Student: The target is a CHRD domain-containing protein from Dyadobacter: MAFSCDDHVVPEEPTEEPVTAFTSTSAGLAFNLVIYNYTFGSLGMVPVMEHGIVRVNADVNSVGILPTVDDKKIISNEAAAVKIFGVFEVVTPELKKIYYRPYAILENGNVIYGNVNSIISNP

The starting nanobody, numbered sequentially along its chain, is: QVQLVESGGGSVQAGGSLRLSCAASGSTSNIYIMGWFRQAPGKEREGVAALYVDTGETYYANSVKGRFTVSLDNAKNTVYLQMNSLKPEDTALYYCAAFVLVSRDPKYEIPSVYWGQGTQVTVSA

Folding the sequences together gives this model.
Amino acid sequence: MAFSCDDHVVPEEPTEEPVTAFTSTSAGLAFNLVIYNYTFGSLGMVPVMEHGIVRVNADVNSVGILPTVDDKKIISNEAAAVKIFGVFEVVTPELKKIYYRPYAILENGNVIYGNVNSIISNP
Amino acid sequence: QVQLVESGGGSVQAGGSLRLSCAASGSTSNIYIMGWFRQAPGKEREGVAALYVDTGETYYANSVKGRFTVSLDNAKNTVYLQMNSLKPEDTALYYCAAFVLVSRDPKYEIPSVYWGQGTQVTVSA
């Protein structure tokens, strides 16, 4: 006769905690516009209060510039969702090399960025 | 928000014509530019033609100047692309785009781009 009190707690599969993250970022020139596209790959539990593109205009020979929310923001009018978004700005003569990345400001104040890319605006 | 529905795609022989339509619905009063883009297999999406809604000014890619005409019917909120003298290299999925400029604060603007689903144009030699 064997008595066993198996208080075995098999761990549940780890609770997936989705995070707000971007999967792609690109830009193109068309007409007199710079058009940015970016994609949320996932959204976390903390609401996104604002999202869009941050960008810095820099010299054509510049390297390694990382735009932040303290730089120019191009803000989307759409609510965050797992999909592709687009925003734009008008090309002006002073635009040379644009460093850009997507950003999201969360309700808790955290800022999430995607990968930085650059595009040369035809001078 | 803006919804766009394209129509008018199809197959034609080189030298033929097609007319694409893009009907806009929703919050259309802030549309700044209506444009046409295309993407051929293995190529990047490129701008084809655009129209500034407030001025009527138009822009065309060099590859389509003189052959394509963009126009707007404000009463129907519909932009058109008349494509004449079509060439096999015009074969692509054609997208309508609406460039919306919304201002919540008179000091700055909130630009957004809305895309249609695309309509296929195939031009055979």

All structures and outcomes here are computed predictions rather than measurements, so real binding may differ.

What does Tyr32Trp/Ser112Tyr do in the first trial?

Tutor: It is predicted to destabilize the complex, so the starting design remains the parent sequence. Binder Tyr32 in CDR1 rests against target Phe88, and Ser112 in CDR3 hydrogen-bonds to the backbone of target Asn77. The variant cannot be placed reliably, so the contacts don't reveal which larger ring is responsible.

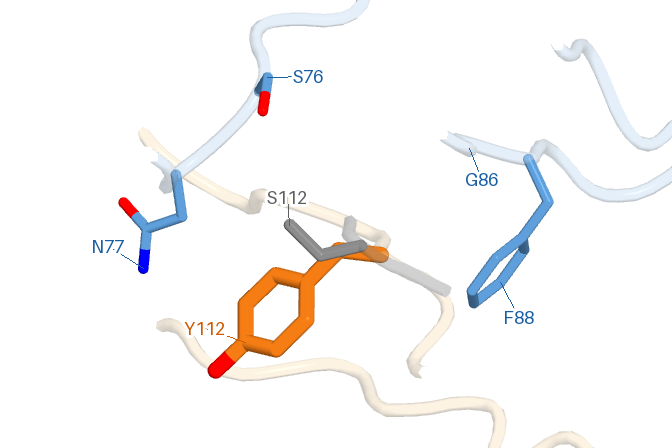
Ser112Tyr is shown with the old side chain gray, the new one orange, and target Ser76, Asn77, Gly86 and Phe88 blue. In every panel, a dashed line is a polar contact in that particular model; the description keeps to bonds found in a majority of the models.

Student: What about Phe99Trp/Val113Tyr, both in CDR3?

Tutor: This pair is predicted to destabilize the complex greatly. Binder Phe99 touches target Leu33, Ile35 and Phe88, while binder Val113 lies along target Gly86 to Phe88, pairing backbones with Gly86. Bigger side chains may not fit this hydrophobic patch, though the variant's pose is too uncertain to tell.

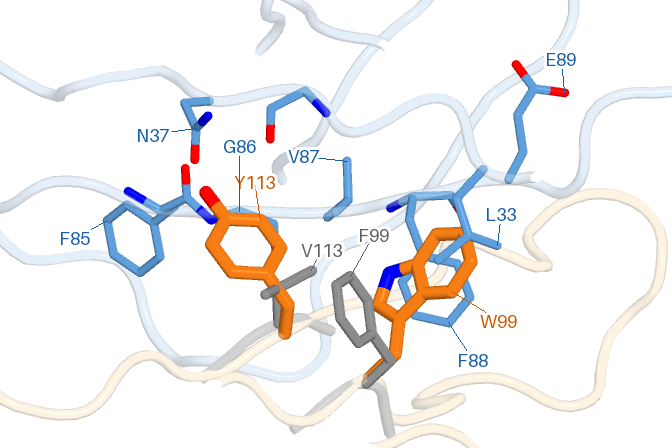
Phe99Trp/Val113Tyr is overlaid on the parent's pose, near target Leu33, Gly86, Val87 and Phe88.

Student: And Ala50Leu/Ile110Arg?

Tutor: These edits are predicted to stabilize the complex greatly, giving a new parent sequence. In CDR2, Leu50 keeps alanine's contact with target Phe31 and also reaches Leu33, although binder Phe37 leaves Phe31. In CDR3, Arg110 retains isoleucine's contacts with target Ser76 and Asn77, adds Ile75, and hydrogen-bonds to the Ser76 backbone. Arginine's long stem and hydrogen-donating tip may suit this partly polar stretch, but either edit could contribute.

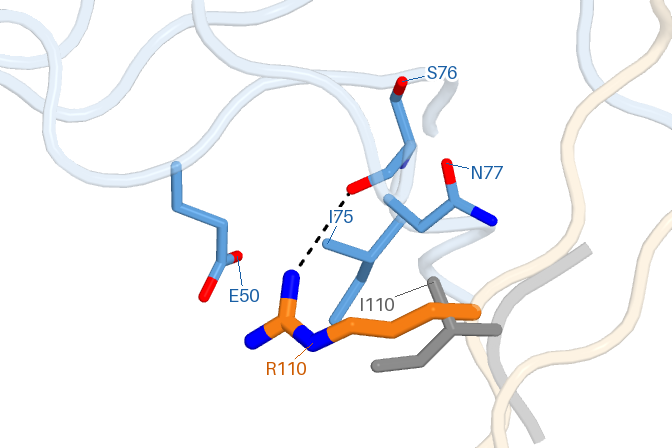
Ile110Arg is shown beside target Ile75, Ser76 and Asn77.

Student: How does Leu50Phe/Pro111Leu compare with that parent?

Tutor: It is predicted to destabilize the complex and is dropped. Binder Phe50 adds target Ala30 to leucine's contacts. Leu111 in CDR3 keeps proline's contacts with target Ile74 and Phe88 and gains a backbone hydrogen bond to Ile75. CDR3 also picks up target Lys72 and Lys73. However, binder Leu101 loses target Phe88 and binder Arg110 loses target Asn77. The extra bulk may disturb the fit, but the contacts give no clear explanation.

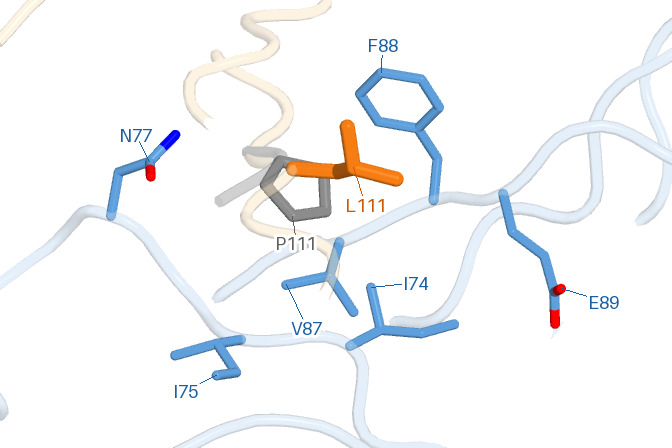
Pro111Leu is shown among target Ile74, Ile75 and Phe88.

Student: What happens with Phe99Leu alone?

Tutor: Predicted stability is about the same, and the parent keeps Phe99. Leucine still meets target Phe88 but no longer reaches Leu33 or Ile35, which suggests that those two contacts are dispensable at this position.

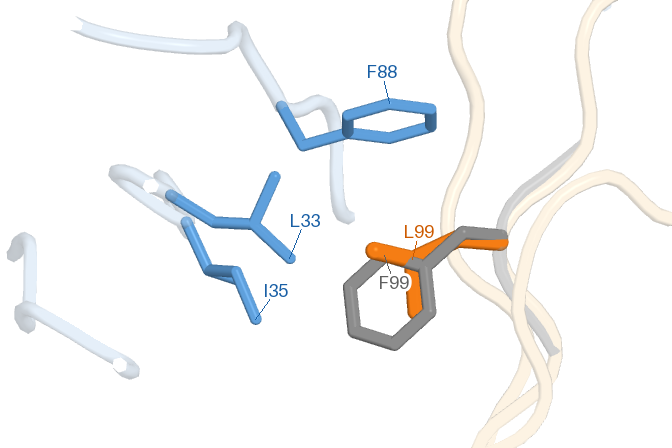
Phe99Leu is shown with target Leu33, Ile35 and Phe88.

Student: And Arg110Pro?

Tutor: This single edit is predicted to destabilize the complex greatly, so arginine stays. Proline touches only target Asn77, giving up Ile75, Ser76 and the hydrogen bond to the Ser76 backbone. It is short, donates no hydrogen bond and restricts the loop's shape, any of which could matter.

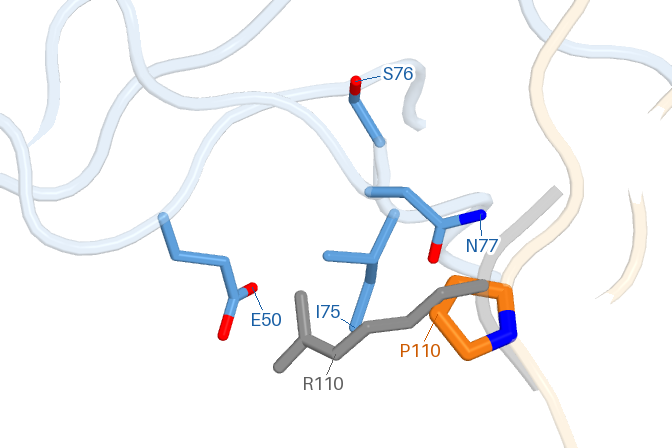
Arg110Pro is shown next to target Ile75, Ser76 and Asn77.

Student: What comes of Phe99Ala/Arg110Ile?

Tutor: A large destabilization is predicted, and neither edit is kept. Binder Ala99 retains only target Phe88, while binder Ile110 merely grazes target Lys72, Lys73 and Ile75. The whole nanobody shifts: its Tyr32 and Leu101 leave target Phe88, its framework Phe37 moves onto that ring, and its Glu44 meets target Ser26 and Asn37. Trimming two contact points together may leave too little to hold the original pose.

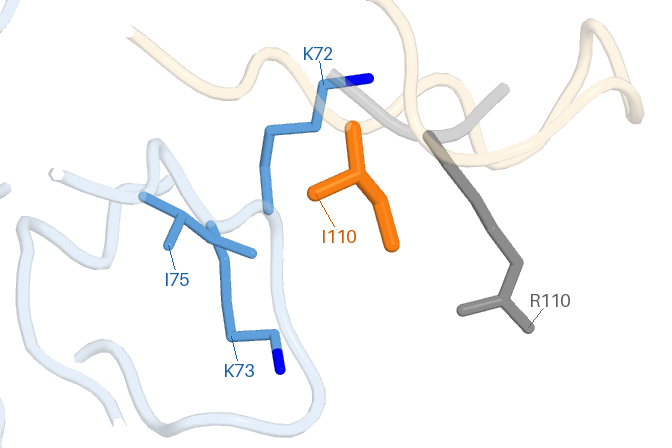
Arg110Ile is shown near target Lys72, Lys73 and Ile75, with the old binder overlaid on the new pose.

Student: How does Ser112Gln fare?

Tutor: It is predicted to stabilize the complex and joins the parent sequence. Serine hydrogen-bonds only to target Asn77. Glutamine keeps the bond to that residue's backbone and adds bonds to target Ser76 and the Gly86 backbone, so its longer amide side chain seems to bridge two stretches of the target. Binder Tyr114 also gains a hydrogen bond to target Glu78.

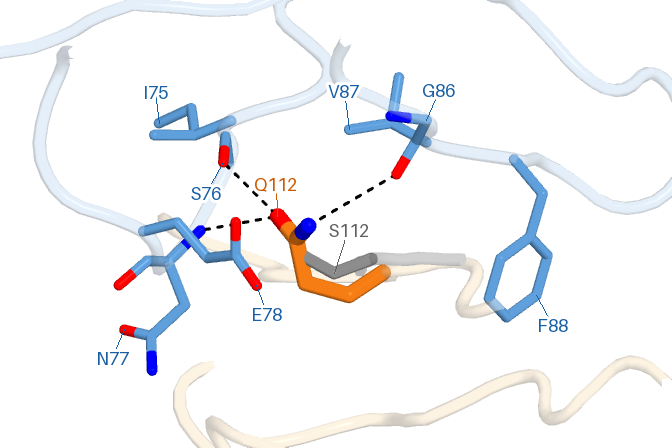
Ser112Gln is shown among target Ser76, Asn77, Glu78 and Gly86.

Student: What about Leu101His/Arg110Gln?

Tutor: Together they are predicted to destabilize the complex greatly, and the parent stands. His101 in CDR3 touches target Phe88 as leucine does, but binder Gln110 keeps only target Asn77, losing Ile75 and the Ser76 backbone bond. Binder Tyr32 also leaves Phe88, and binder Gln112 trades the backbone of target Gly86 for that of Ile75. The losses at 110 resemble those with proline, though histidine may share the blame.

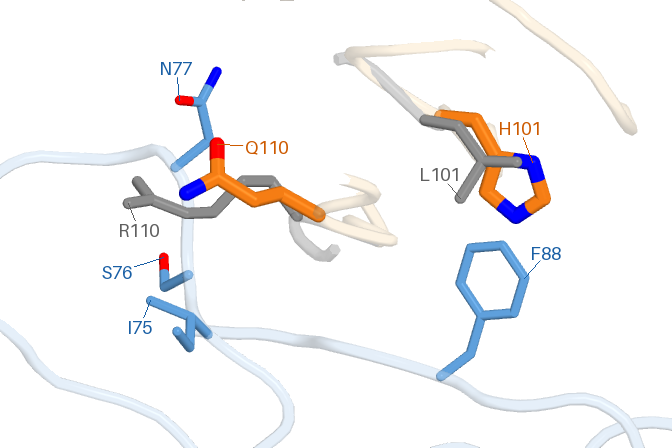
Leu101His/Arg110Gln is shown with target Ile75, Ser76, Asn77 and Phe88.

Student: And Asp105Asn/Pro111Ala, both in CDR3?

Tutor: This pair is predicted to stabilize the complex, and both edits enter the parent sequence. Binder Asp105 has no steady partner, whereas Asn105 makes a backbone hydrogen bond to target Lys72. Binder Ala111 gives up target Ile74, keeps Phe88, and gains a backbone bond with Ile75, plausibly because alanine has the backbone NH that proline lacks. Binder Lys107 now bonds to target Asp70 and Lys73, and binder Tyr108 rests on Lys73, although two binder residues lose target Asn77. The loop appears to pair more fully with the target strand, but the credit can't be divided.

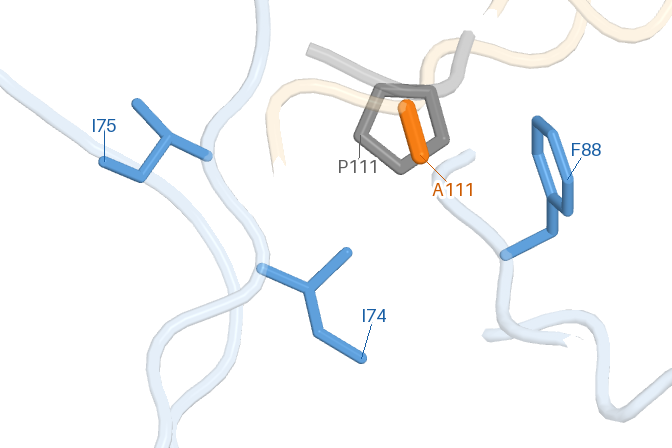
Pro111Ala is shown beside target Ile74, Ile75 and Phe88.

Student: What does Leu50Glu/Arg110Gly do?

Tutor: It is predicted to destabilize the complex and is set aside. Binder Glu50 keeps target Phe31 but loses Leu33, and binder Gly110 hardly reaches target Ile75, arginine's remaining partner in this parent. A charge beside hydrophobic residues and a more flexible loop are both plausible costs.

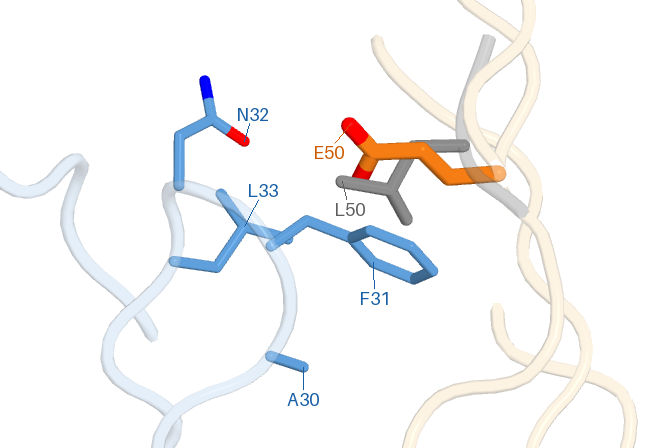
Leu50Glu is shown near target Ala30, Phe31, Asn32 and Leu33.

Student: And Glu109Ala in CDR3?

Tutor: The complex is predicted to be about as stable as before, so Glu109 stays. Alanine loses the salt bridge to target Lys72 but preserves the backbone hydrogen bonds with Lys73 and Ile75. It also removes a negative charge near target Glu89. That relief may offset the loss, or the backbone pairing may simply matter more than the side chain.

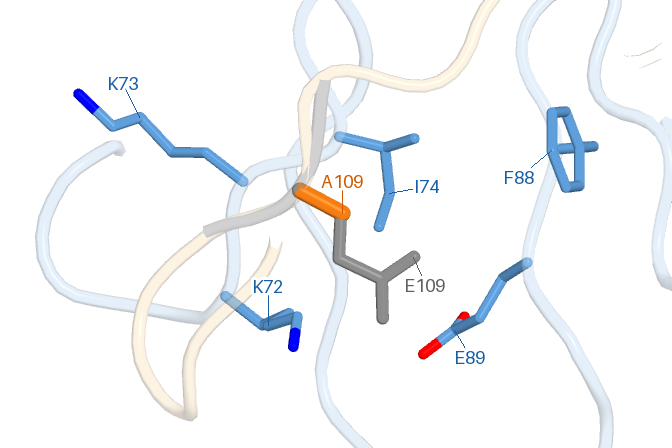
Glu109Ala is shown with target Lys72, Lys73 and Glu89.

Student: How about Leu101Asp/Asn105Asp?

Tutor: Destabilization is predicted, leaving the parent unchanged. Binder residue 101 only brushes target Phe88 either way. Binder Asp105 loses the bond to target Lys72, and binder Ala111 loses its backbone bond with target Ile75. Two added negative charges may unsettle the loop's pairing, which alanine at 111 evidently doesn't guarantee.

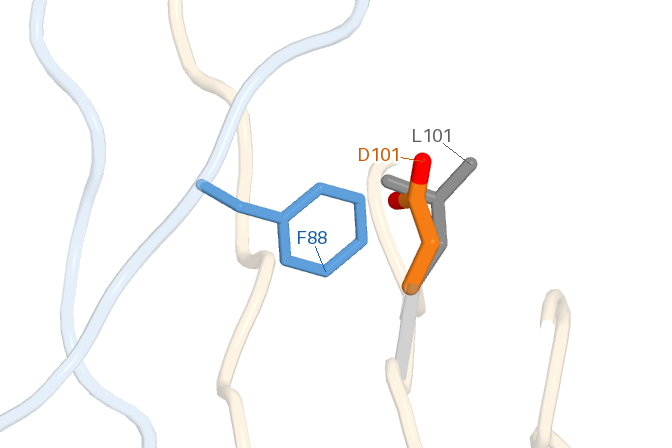
Leu101Asp is shown beside target Phe88.

Student: What follows from Leu101Trp/Val113Ile?

Tutor: They are predicted to destabilize the complex and aren't carried forward. Binder Trp101 lies against target Phe88 and Val90, and binder Ile113 adds target Ile35. Yet valine's backbone bond with target Gly86 disappears, and binder Tyr32 loses Phe88. Despite further new contacts along CDR3, the added bulk may crowd this strand.

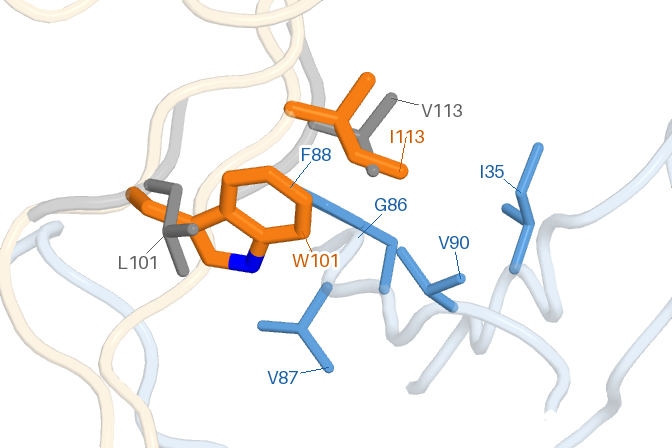
Leu101Trp/Val113Ile is shown among target Ile35, Gly86, Val87, Phe88 and Val90.

Student: And Leu50Ala/Gln112Ser, which restores two starting residues?

Tutor: Predicted stability hardly changes, and the parent is retained. Binder Ala50 loses target Leu33, while binder Phe37 regains target Phe31. Binder Ser112 bonds to target Asn77 alone, giving up Ser76 and Gly86. Glutamine helps in an earlier parent, so perhaps the fuller strand pairing now makes it less important; the contacts don't settle this.

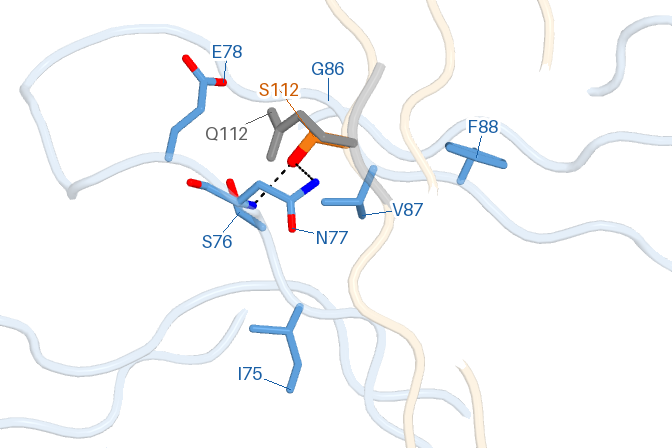
Gln112Ser is shown with target Ser76, Asn77, Glu78 and Gly86.

Student: What does Tyr108Thr do in CDR3?

Tutor: It is predicted to leave stability about level, and Tyr108 stays. Threonine touches target Lys73 and Ile75 just as tyrosine does, so the ring seems unnecessary. Binder Asn105 loses its bond to target Lys72 without evident cost.

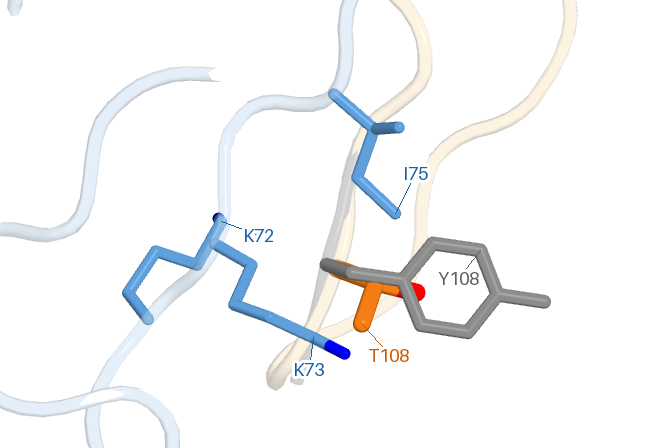
Tyr108Thr is shown next to target Lys72, Lys73 and Ile75.

Student: Which design comes out best overall?

Tutor: The one carrying Ala50Leu/Asp105Asn/Ile110Arg/Pro111Ala/Ser112Gln. Its interface is modelled with confidence, and these edits are predicted to stabilize the complex greatly relative to the start. Its sequence is: QVQLVESGGGSVQAGGSLRLSCAASGSTSNIYIMGWFRQAPGKEREGVALLYVDTGETYYANSVKGRFTVSLDNAKNTVYLQMNSLKPEDTALYYCAAFVLVSRNPKYERAQVYWGQGTQVTVSA

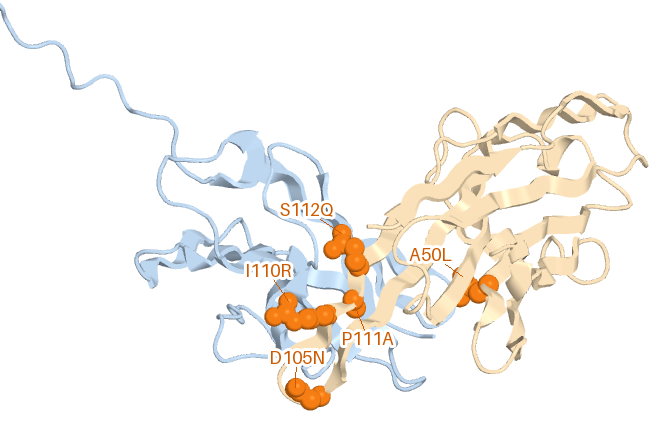
The whole final complex is shown with the target pale blue, the binder pale orange, and side chains that differ from the start as orange spheres.

Student: So what does this target want from a binder?

Tutor: The predictions favor a CDR3 that pairs its backbone with two target strands: binder positions 107, 109 and 111 with target Lys73 and Ile75, and binder 111 and 113 with target Phe88 and Gly86. The clearest side-chain preference is arginine at binder 110, against target Ile75. Small alanine at 111 and neutral asparagine at 105 are favored as a pair. At 112, a hydrogen-bonding side chain fits, with glutamine's advantage apparently depending on its surroundings.

Around that core, binder Tyr32, Phe37, Leu50, Phe99 and Val113 cover the hydrophobic target residues Phe31, Leu33, Ile35 and Phe88. There is some latitude: leucine at 99, threonine at 108 and alanine at 109 are each tolerated, as is alanine at 50 alongside serine at 112.

The predictions disfavor replacing Arg110, most directly with proline. They also disfavor variants with bulkier residues around target Phe88 or acidic ones at binder 50 and 101, though that evidence comes only from paired edits. Extra contacts alone don't ensure a more stable predicted complex.